The starting design is a 68-residue minibinder that lays two helices against a largely helical patch of its target, an AAA domain-containing protein from an unclassified Sulfurimonas.

Target sequence: MLPCKPTEKYRFFLSPKKVDKTPLIMQTALELSSQPDTKLIVVSLGGFDEVQNYTLAQFCQENNIKHIYFKNLAKFPHGVKQIKKYDIVLVDTVSRKPCEAELIFDISFYRWMSKQISASFVLVTQEPRSFVEQTCFGDLPITQIIYQD

Starting binder: SDEYDLEDEEDLEDEDEEDEEEADEDEEELERLFEMFKNLSPGDEGFPAIMKIIMKKILRVFLKNLAD

Backbone model:
């Protein structure tokens, strides 16, 4: 199991609006929680709007997986003290709103994050890579793209 | 990169003392800045200035807490 484990501690999950990435996060959390020597936390990270993923939160509770909610990006930097003690941090992000300001800000934030910490960025999308690269997501250091019907 | 990129945004002056223990006040200030920012468009006069302010505050707190 360890040879298949990614080296990146922080794993951010992103998706365009209307693409549901929650099943992938739940599947990933279950797989990692079965590893007895791995301390896992799942983080729900709000964007500009305080939208909590109750499905993910309920799933984590039912499966005894540690979960924490940060209502927006202003909360995340202060929460690092708490989450950095975990071996793996799965971060659920708000799906992209069709707003240039939000997209530009998020791109800048995640690009900066990729330079500062051991982070991977997983994009769940219904569009081919060529289309994704023409959007704001093309500027992100995406580690993996998961295609969804 | 566009001029909205952060490469030249790391101009943090050491003019103020750190009060990282004042998280609630910093969080409220960041929330106000987020509300202002989401009402802006990239062409608006305040867009790059507000974005730079928000990013500087986030970077300072994040790096401090990460190094702890």

The binder's first helix sets F34 and F37 against target F48 and F105, while its E27 and E31 form salt bridges with target K75 and K71. Its second helix runs nonpolar side chains along target P77, V80, F105, F109, W112 and M113. All structures and outcomes here are computed, and none has been confirmed by experiment.

## Variant 1: Y4V

Y4V is predicted to match the running best, which is the starting design. Neither tyrosine nor valine makes lasting contact with the target from this loop near the binder's N-terminus.

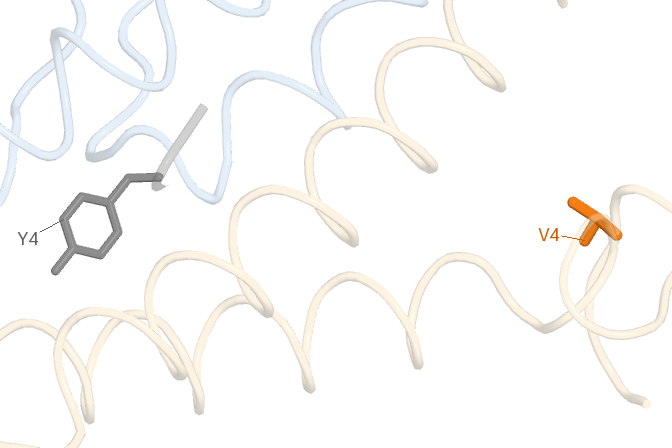
Y4V, with the old side chain gray and the new one orange; target residues, blue in these close-ups, are too distant to appear. Each close-up shows one of several predicted models, with close polar atoms joined by dashes; the text goes by what most predictions agree on, which may be fewer bonds.

## Variant 2: F62R

Taken alone, F62R may well bind less tightly than the running best, according to the prediction. The binder's F62, on the second helix, nestles among target F76, P77, V80, M113 and I117. The arginine variant cannot be placed reliably, probably because this oily pocket offers little to offset a buried charge.

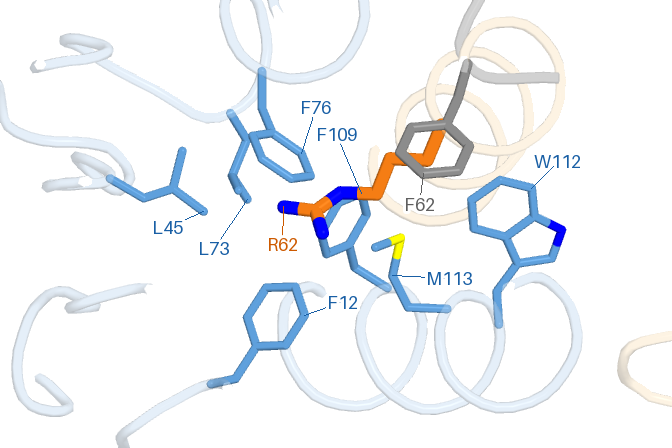
F62R laid onto the earlier pose, among target F76, F109, W112 and M113.

## Variant 3: A67L

Carrying A67L, the binder is expected to bind like the running best. Alanine at the end of the second helix only grazes target K84, and the larger leucine does no more.

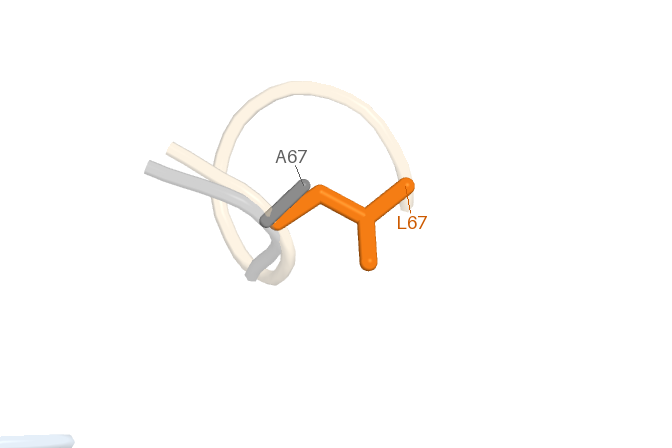
A67L, with no target residue near enough to draw.

## Variant 4: E7Q

The computed outcome of E7Q is no real change in binding. The swap removes a charge early in the first helix, where neither side chain engages the target.

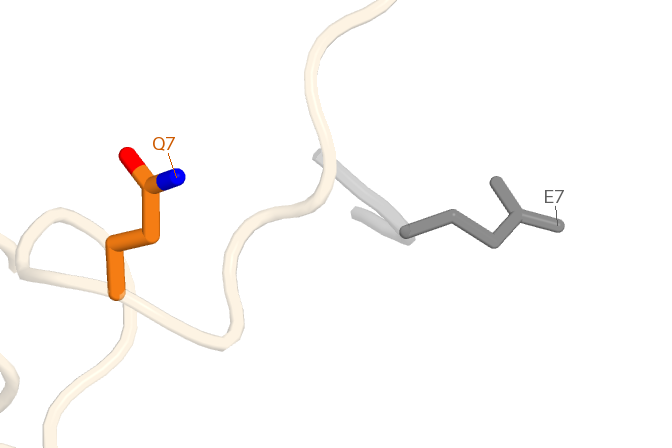
E7Q, with no target residue in range.

## Variant 5: E31D/F62I/N65L

Predicted affinity falls after E31D/F62I/N65L. The swaps shorten the acid that reaches target K71, shrink the pocket-filling ring, and remove an asparagine that hydrogen-bonds to the backbone of target P77. No dependable binding arrangement emerges, and the three effects cannot be separated.

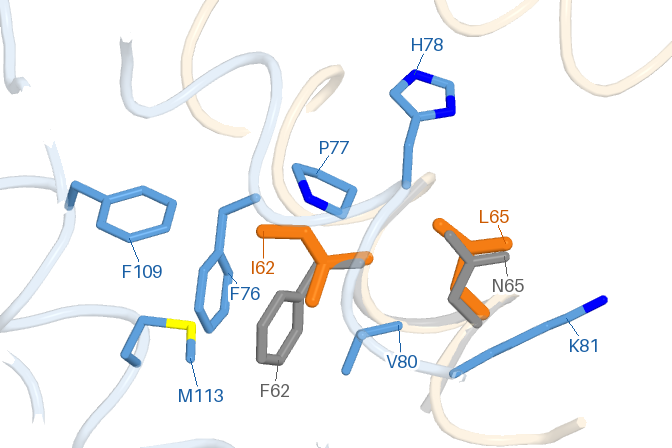
F62I and N65L near target F76, P77, V80 and K81.

## Variant 6: L6D/D26T

L6D/D26T comes out level with the running best in the prediction. In the first helix, position 6 stays clear of the target and position 26 just brushes target H78, before and after. The binder's M55 and K56 pick up contact with target W112, to no evident benefit.

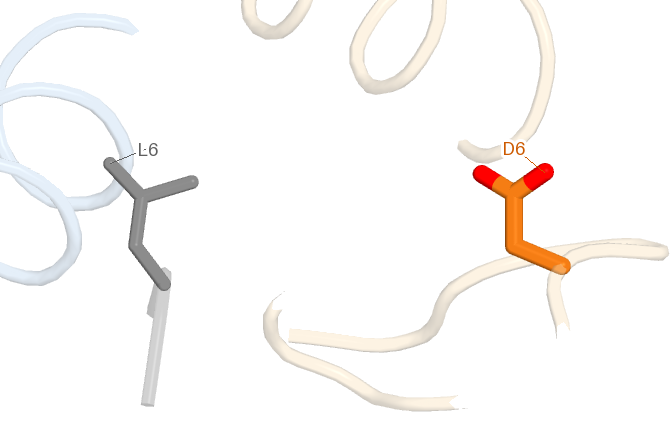
L6D, with no target residue nearby.

## Variant 7: F62D/L66Y/A67E

The F62D/L66Y/A67E variant is modelled as a weaker binder than the running best, and its position on the target is uncertain. Aspartate replaces the ring in the nonpolar pocket, while bulkier tyrosine replaces a leucine touching target V80 and I117. The charge at 62 is a plausible culprit, as with arginine, though it is not isolated here.

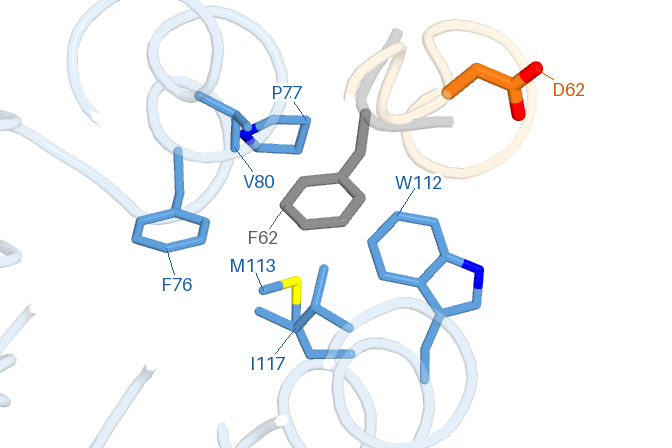
F62D among target F76, P77, V80, W112, M113 and I117.

## Variant 8: I54T/F62I/N65L

With I54T/F62I/N65L, the binder is predicted to bind worse than the running best. Threonine puts a polar group where isoleucine met target F105, and again the complex is poorly defined. Sharing F62I/N65L with variant 5 casts suspicion on that pair without singling out either swap.

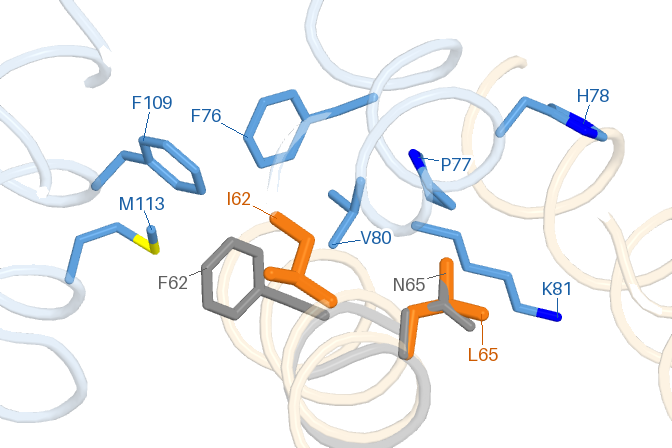
F62I and N65L beside target P77, H78, V80 and M113.

## Variant 9: V61T

V61T makes no real difference to computed binding. Threonine has nearly valine's shape and keeps its contacts with target P77 and H78, so this second-helix site appears to tolerate a hydroxyl.

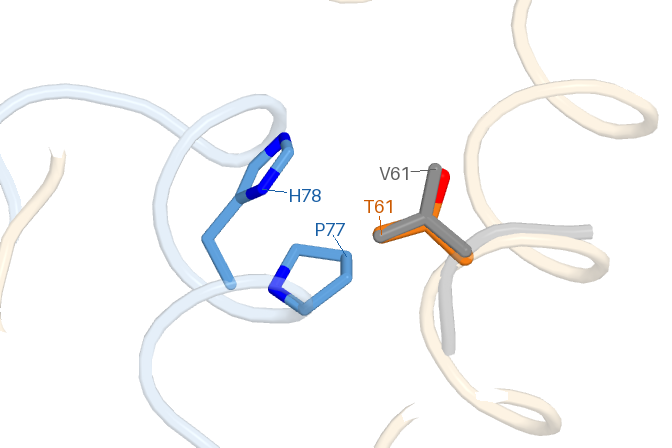
V61T against target P77 and H78.

## Variant 10: F47Y

Expected affinity is unchanged after F47Y. Phenylalanine, early in the second helix, rests on target A101 and I104, whereas tyrosine only skims A101. Those contacts seem to contribute little.

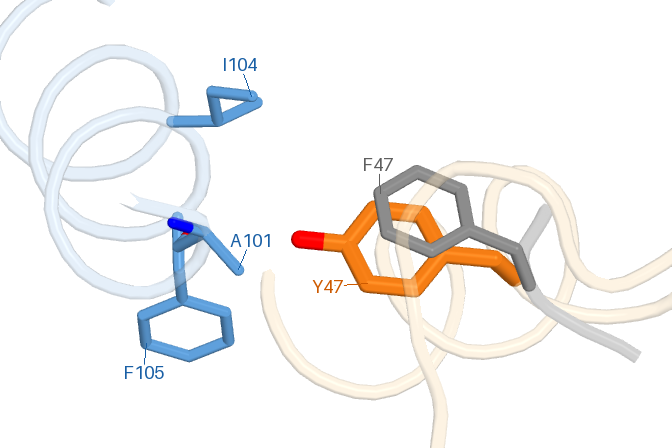
F47Y near target A101, I104 and F105.

## Variant 11: F34Y/N65D

F34Y/N65D is predicted to outperform the running best. Tyrosine keeps the ring against target F48 and F105 but lets go of A74. Aspartate trades the hydrogen bond to the backbone of target P77 for a salt bridge with target K81. That pairing may help, although either swap could be responsible. Both are carried forward.

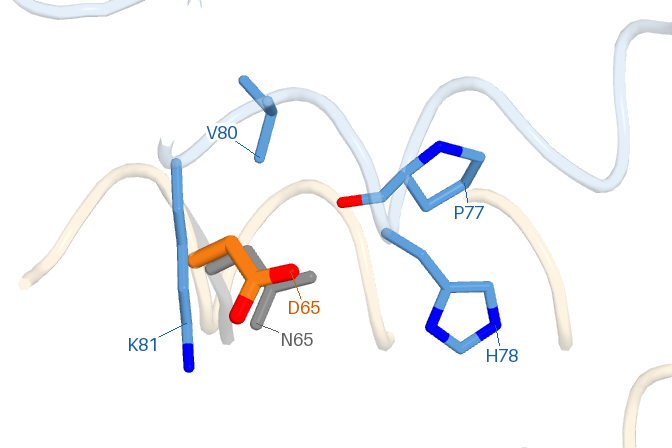
N65D beside target P77, H78, V80 and K81.

## Variant 12: F47L/I58M/L59M

The model suggests that F47L/I58M/L59M may well bind more tightly than the running best. M58 keeps isoleucine's contacts with target A74, P77, F105 and F109 and also reaches L73, perhaps because methionine is longer and more flexible. M59 holds target W112 but loses F109, and L47 falls out of contact.

Elsewhere, the binder's Y34 meets target N72 and A74, its E31 pairs with target K71, and its D65 loses the bridge to target K81. No single swap can take the credit, and all three join the running best.

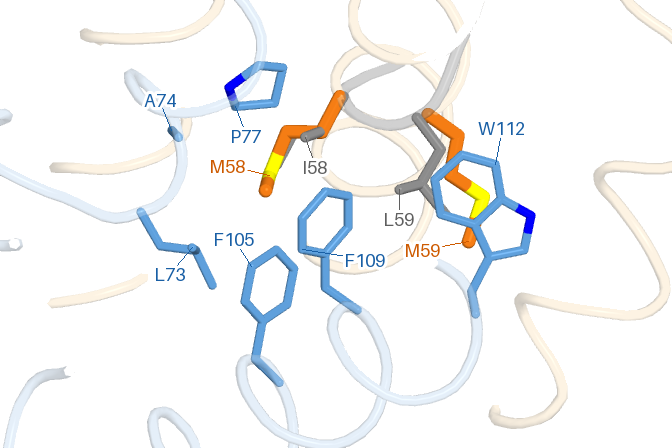
I58M and L59M against target L73, A74, P77, F105, F109 and W112.

## Variant 13: E3Y/M51K/M55L

Carrying E3Y/M51K/M55L, the binder should bind like the running best, by the computed estimate. On the second helix, K51 exchanges methionine's contact with target F105 for a hydrogen bond to target S108, while L55 preserves contact with target F105, S108 and F109. Position 3 remains away from the interface.

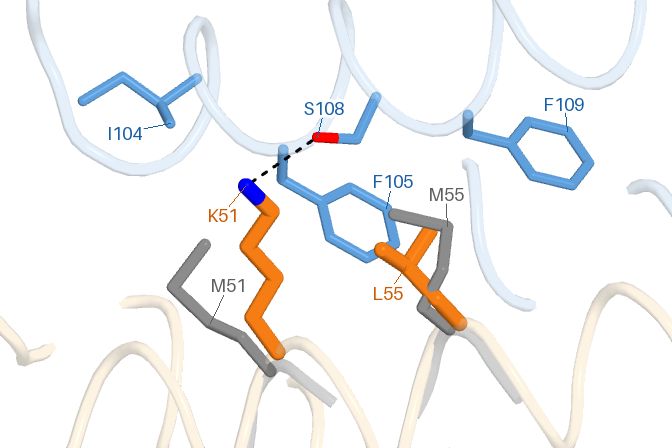
M55L and M51K near target I104, F105, S108 and F109.

## Variant 14: E31R

The predicted outcome of E31R is a loss of binding. Glutamate bridges target K71 and K75, whereas arginine lies against target F48 instead. The binder shifts, and its Y34 leaves target N72 and A74. Reversing the charge beside two lysines likely turns attraction into repulsion.

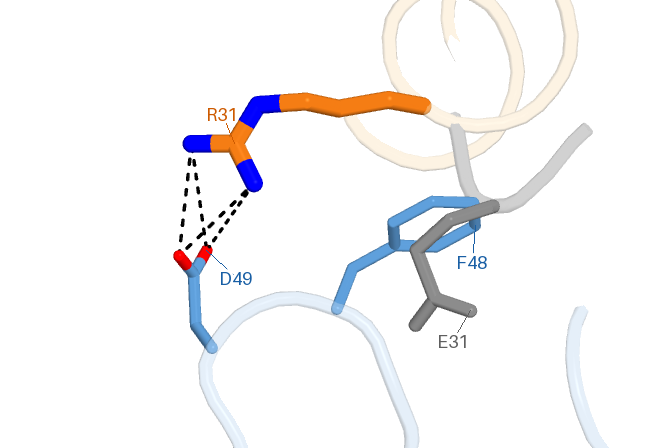
E31R near target F48 and D49, with the old binder laid onto the new pose.

## Variant 15: E27N/D68Q

Modelled affinity holds steady after E27N/D68Q. N27 stays against target H78 but gives up the salt bridge to K75, and the terminal Q68 replaces a salt bridge to target K81 with a hydrogen bond. These two charge pairs at the edges look dispensable.

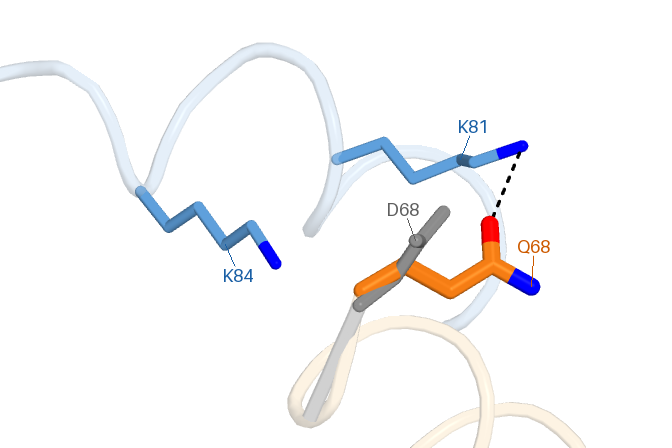
D68Q beside target K81 and K84.

## Variant 16: D65L

D65L outperforms the running best by a wide margin in the prediction, and is carried forward. Aspartate lay against target V80 and K81. Leucine leans on target H78 instead, keeping the backbone hydrogen bond to target K84. With its salt bridge already gone, aspartate may have been costly to shield from water, and a nonpolar side chain avoids that cost.

The same leucine appeared in variants 5 and 8, so their predicted losses may stem from the accompanying swaps or the earlier background.

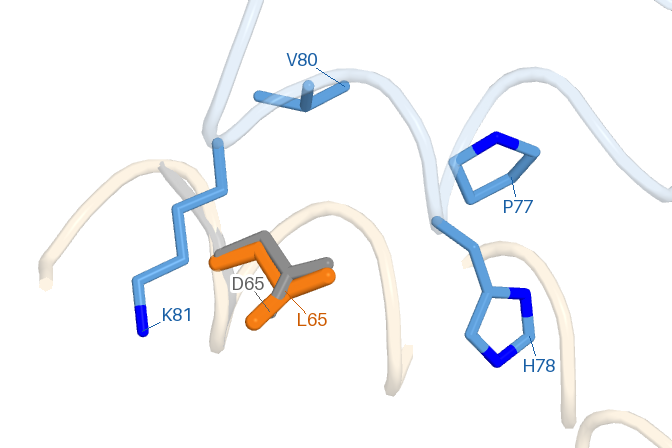
D65L beside target P77, H78, V80 and K81.

## Variant 17: F62I

On its own, F62I is expected to bind less tightly than the running best. Isoleucine retains target P77, F109, W112 and M113 but misses V80, Q116 and I117, which phenylalanine reaches. Being nonpolar is apparently not enough, and the pocket seems to need the ring's size and shape. This also fits variants 5 and 8.

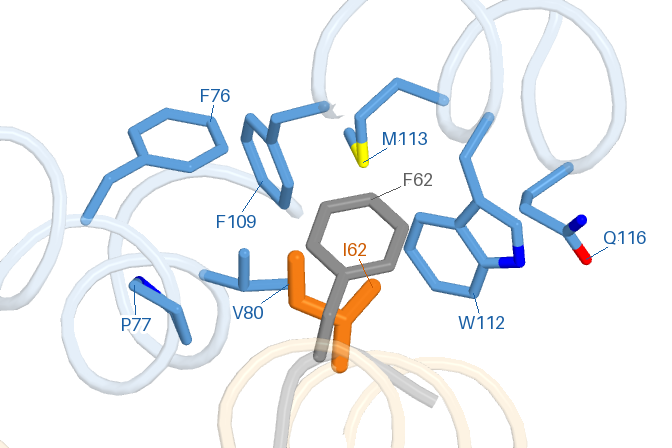
F62I among target P77, V80, F109, W112, M113 and Q116.

## Variant 18: A23P/L65G

With A23P/L65G, the binder is computed to bind worse than the running best. Glycine keeps the backbone hydrogen bond to target K84 but has no side chain to offer target H78. Position 23 stays out of contact, yet proline could disturb the first helix, so either swap may contribute.

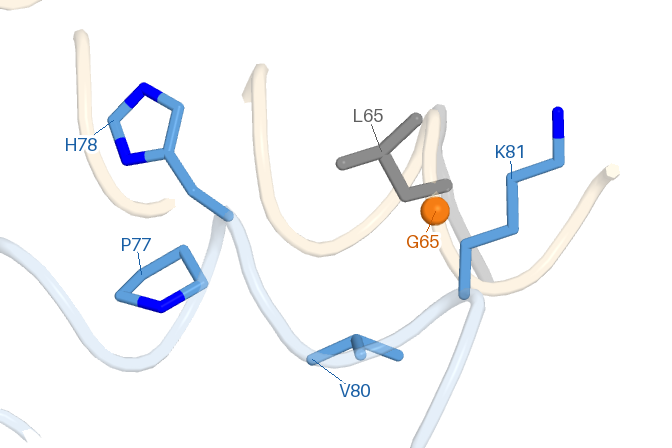
L65G near target P77, H78, V80 and K81.

## Variant 19: E31S/D68R

E31S/D68R brings a large predicted loss of binding. Serine manages a hydrogen bond to target K75 in place of glutamate's salt bridges to K71 and K75. Arginine at 68, like the aspartate before it, hardly meets target K84, though it adds positive charge near that lysine. Losing the acid at 31 fits the E31R result, but the contacts alone do not explain the size of the drop.

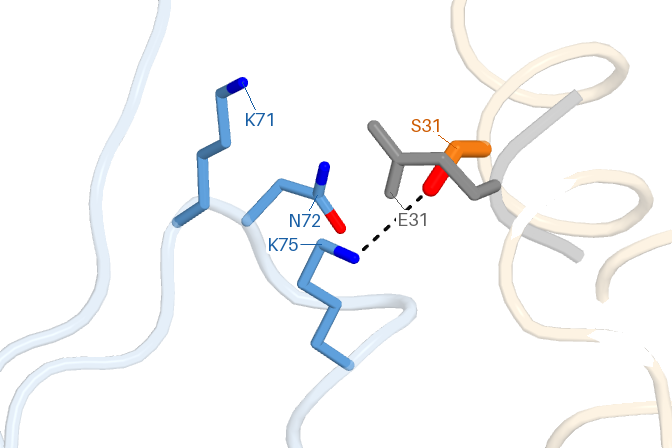
E31S beside target K71, N72 and K75.

## What this target wants

The best design overall is variant 16, which differs from the start by F34Y/F47L/I58M/L59M/N65L. Its interface is modelled with confidence, and it is predicted to bind far better than the starting design.

Final binder: SDEYDLEDEEDLEDEDEEDEEEADEDEEELERLYEMFKNLSPGDEGLPAIMKIIMKKMMRVFLKLLAD

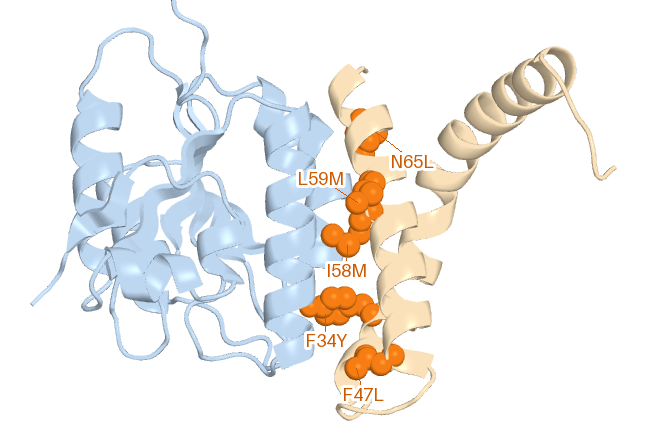
The final complex, with the target pale blue, the binder pale orange and the side chains that differ from the start as orange spheres.

The predictions favor a nonpolar face on the binder's second helix, centered on phenylalanine at 62 in the pocket around target P77, V80, F109 and M113. They also favor leucine at 65 against target H78. Methionines at 58 and 59 suit the surface from target L73 to W112, although they were only tried together with F47L.

On the first helix, the predictions favor glutamate at 31, between target K71 and K75, with aromatic rings at 34 and 37 against target F48. The changes tried near the N-terminus and at 27, 61 and, on its own, 67 make little computed difference. What the predictions disfavor is a charged or smaller side chain at 62, losing or reversing the negative charge at 31 and, less certainly, stripping position 65 down to glycine.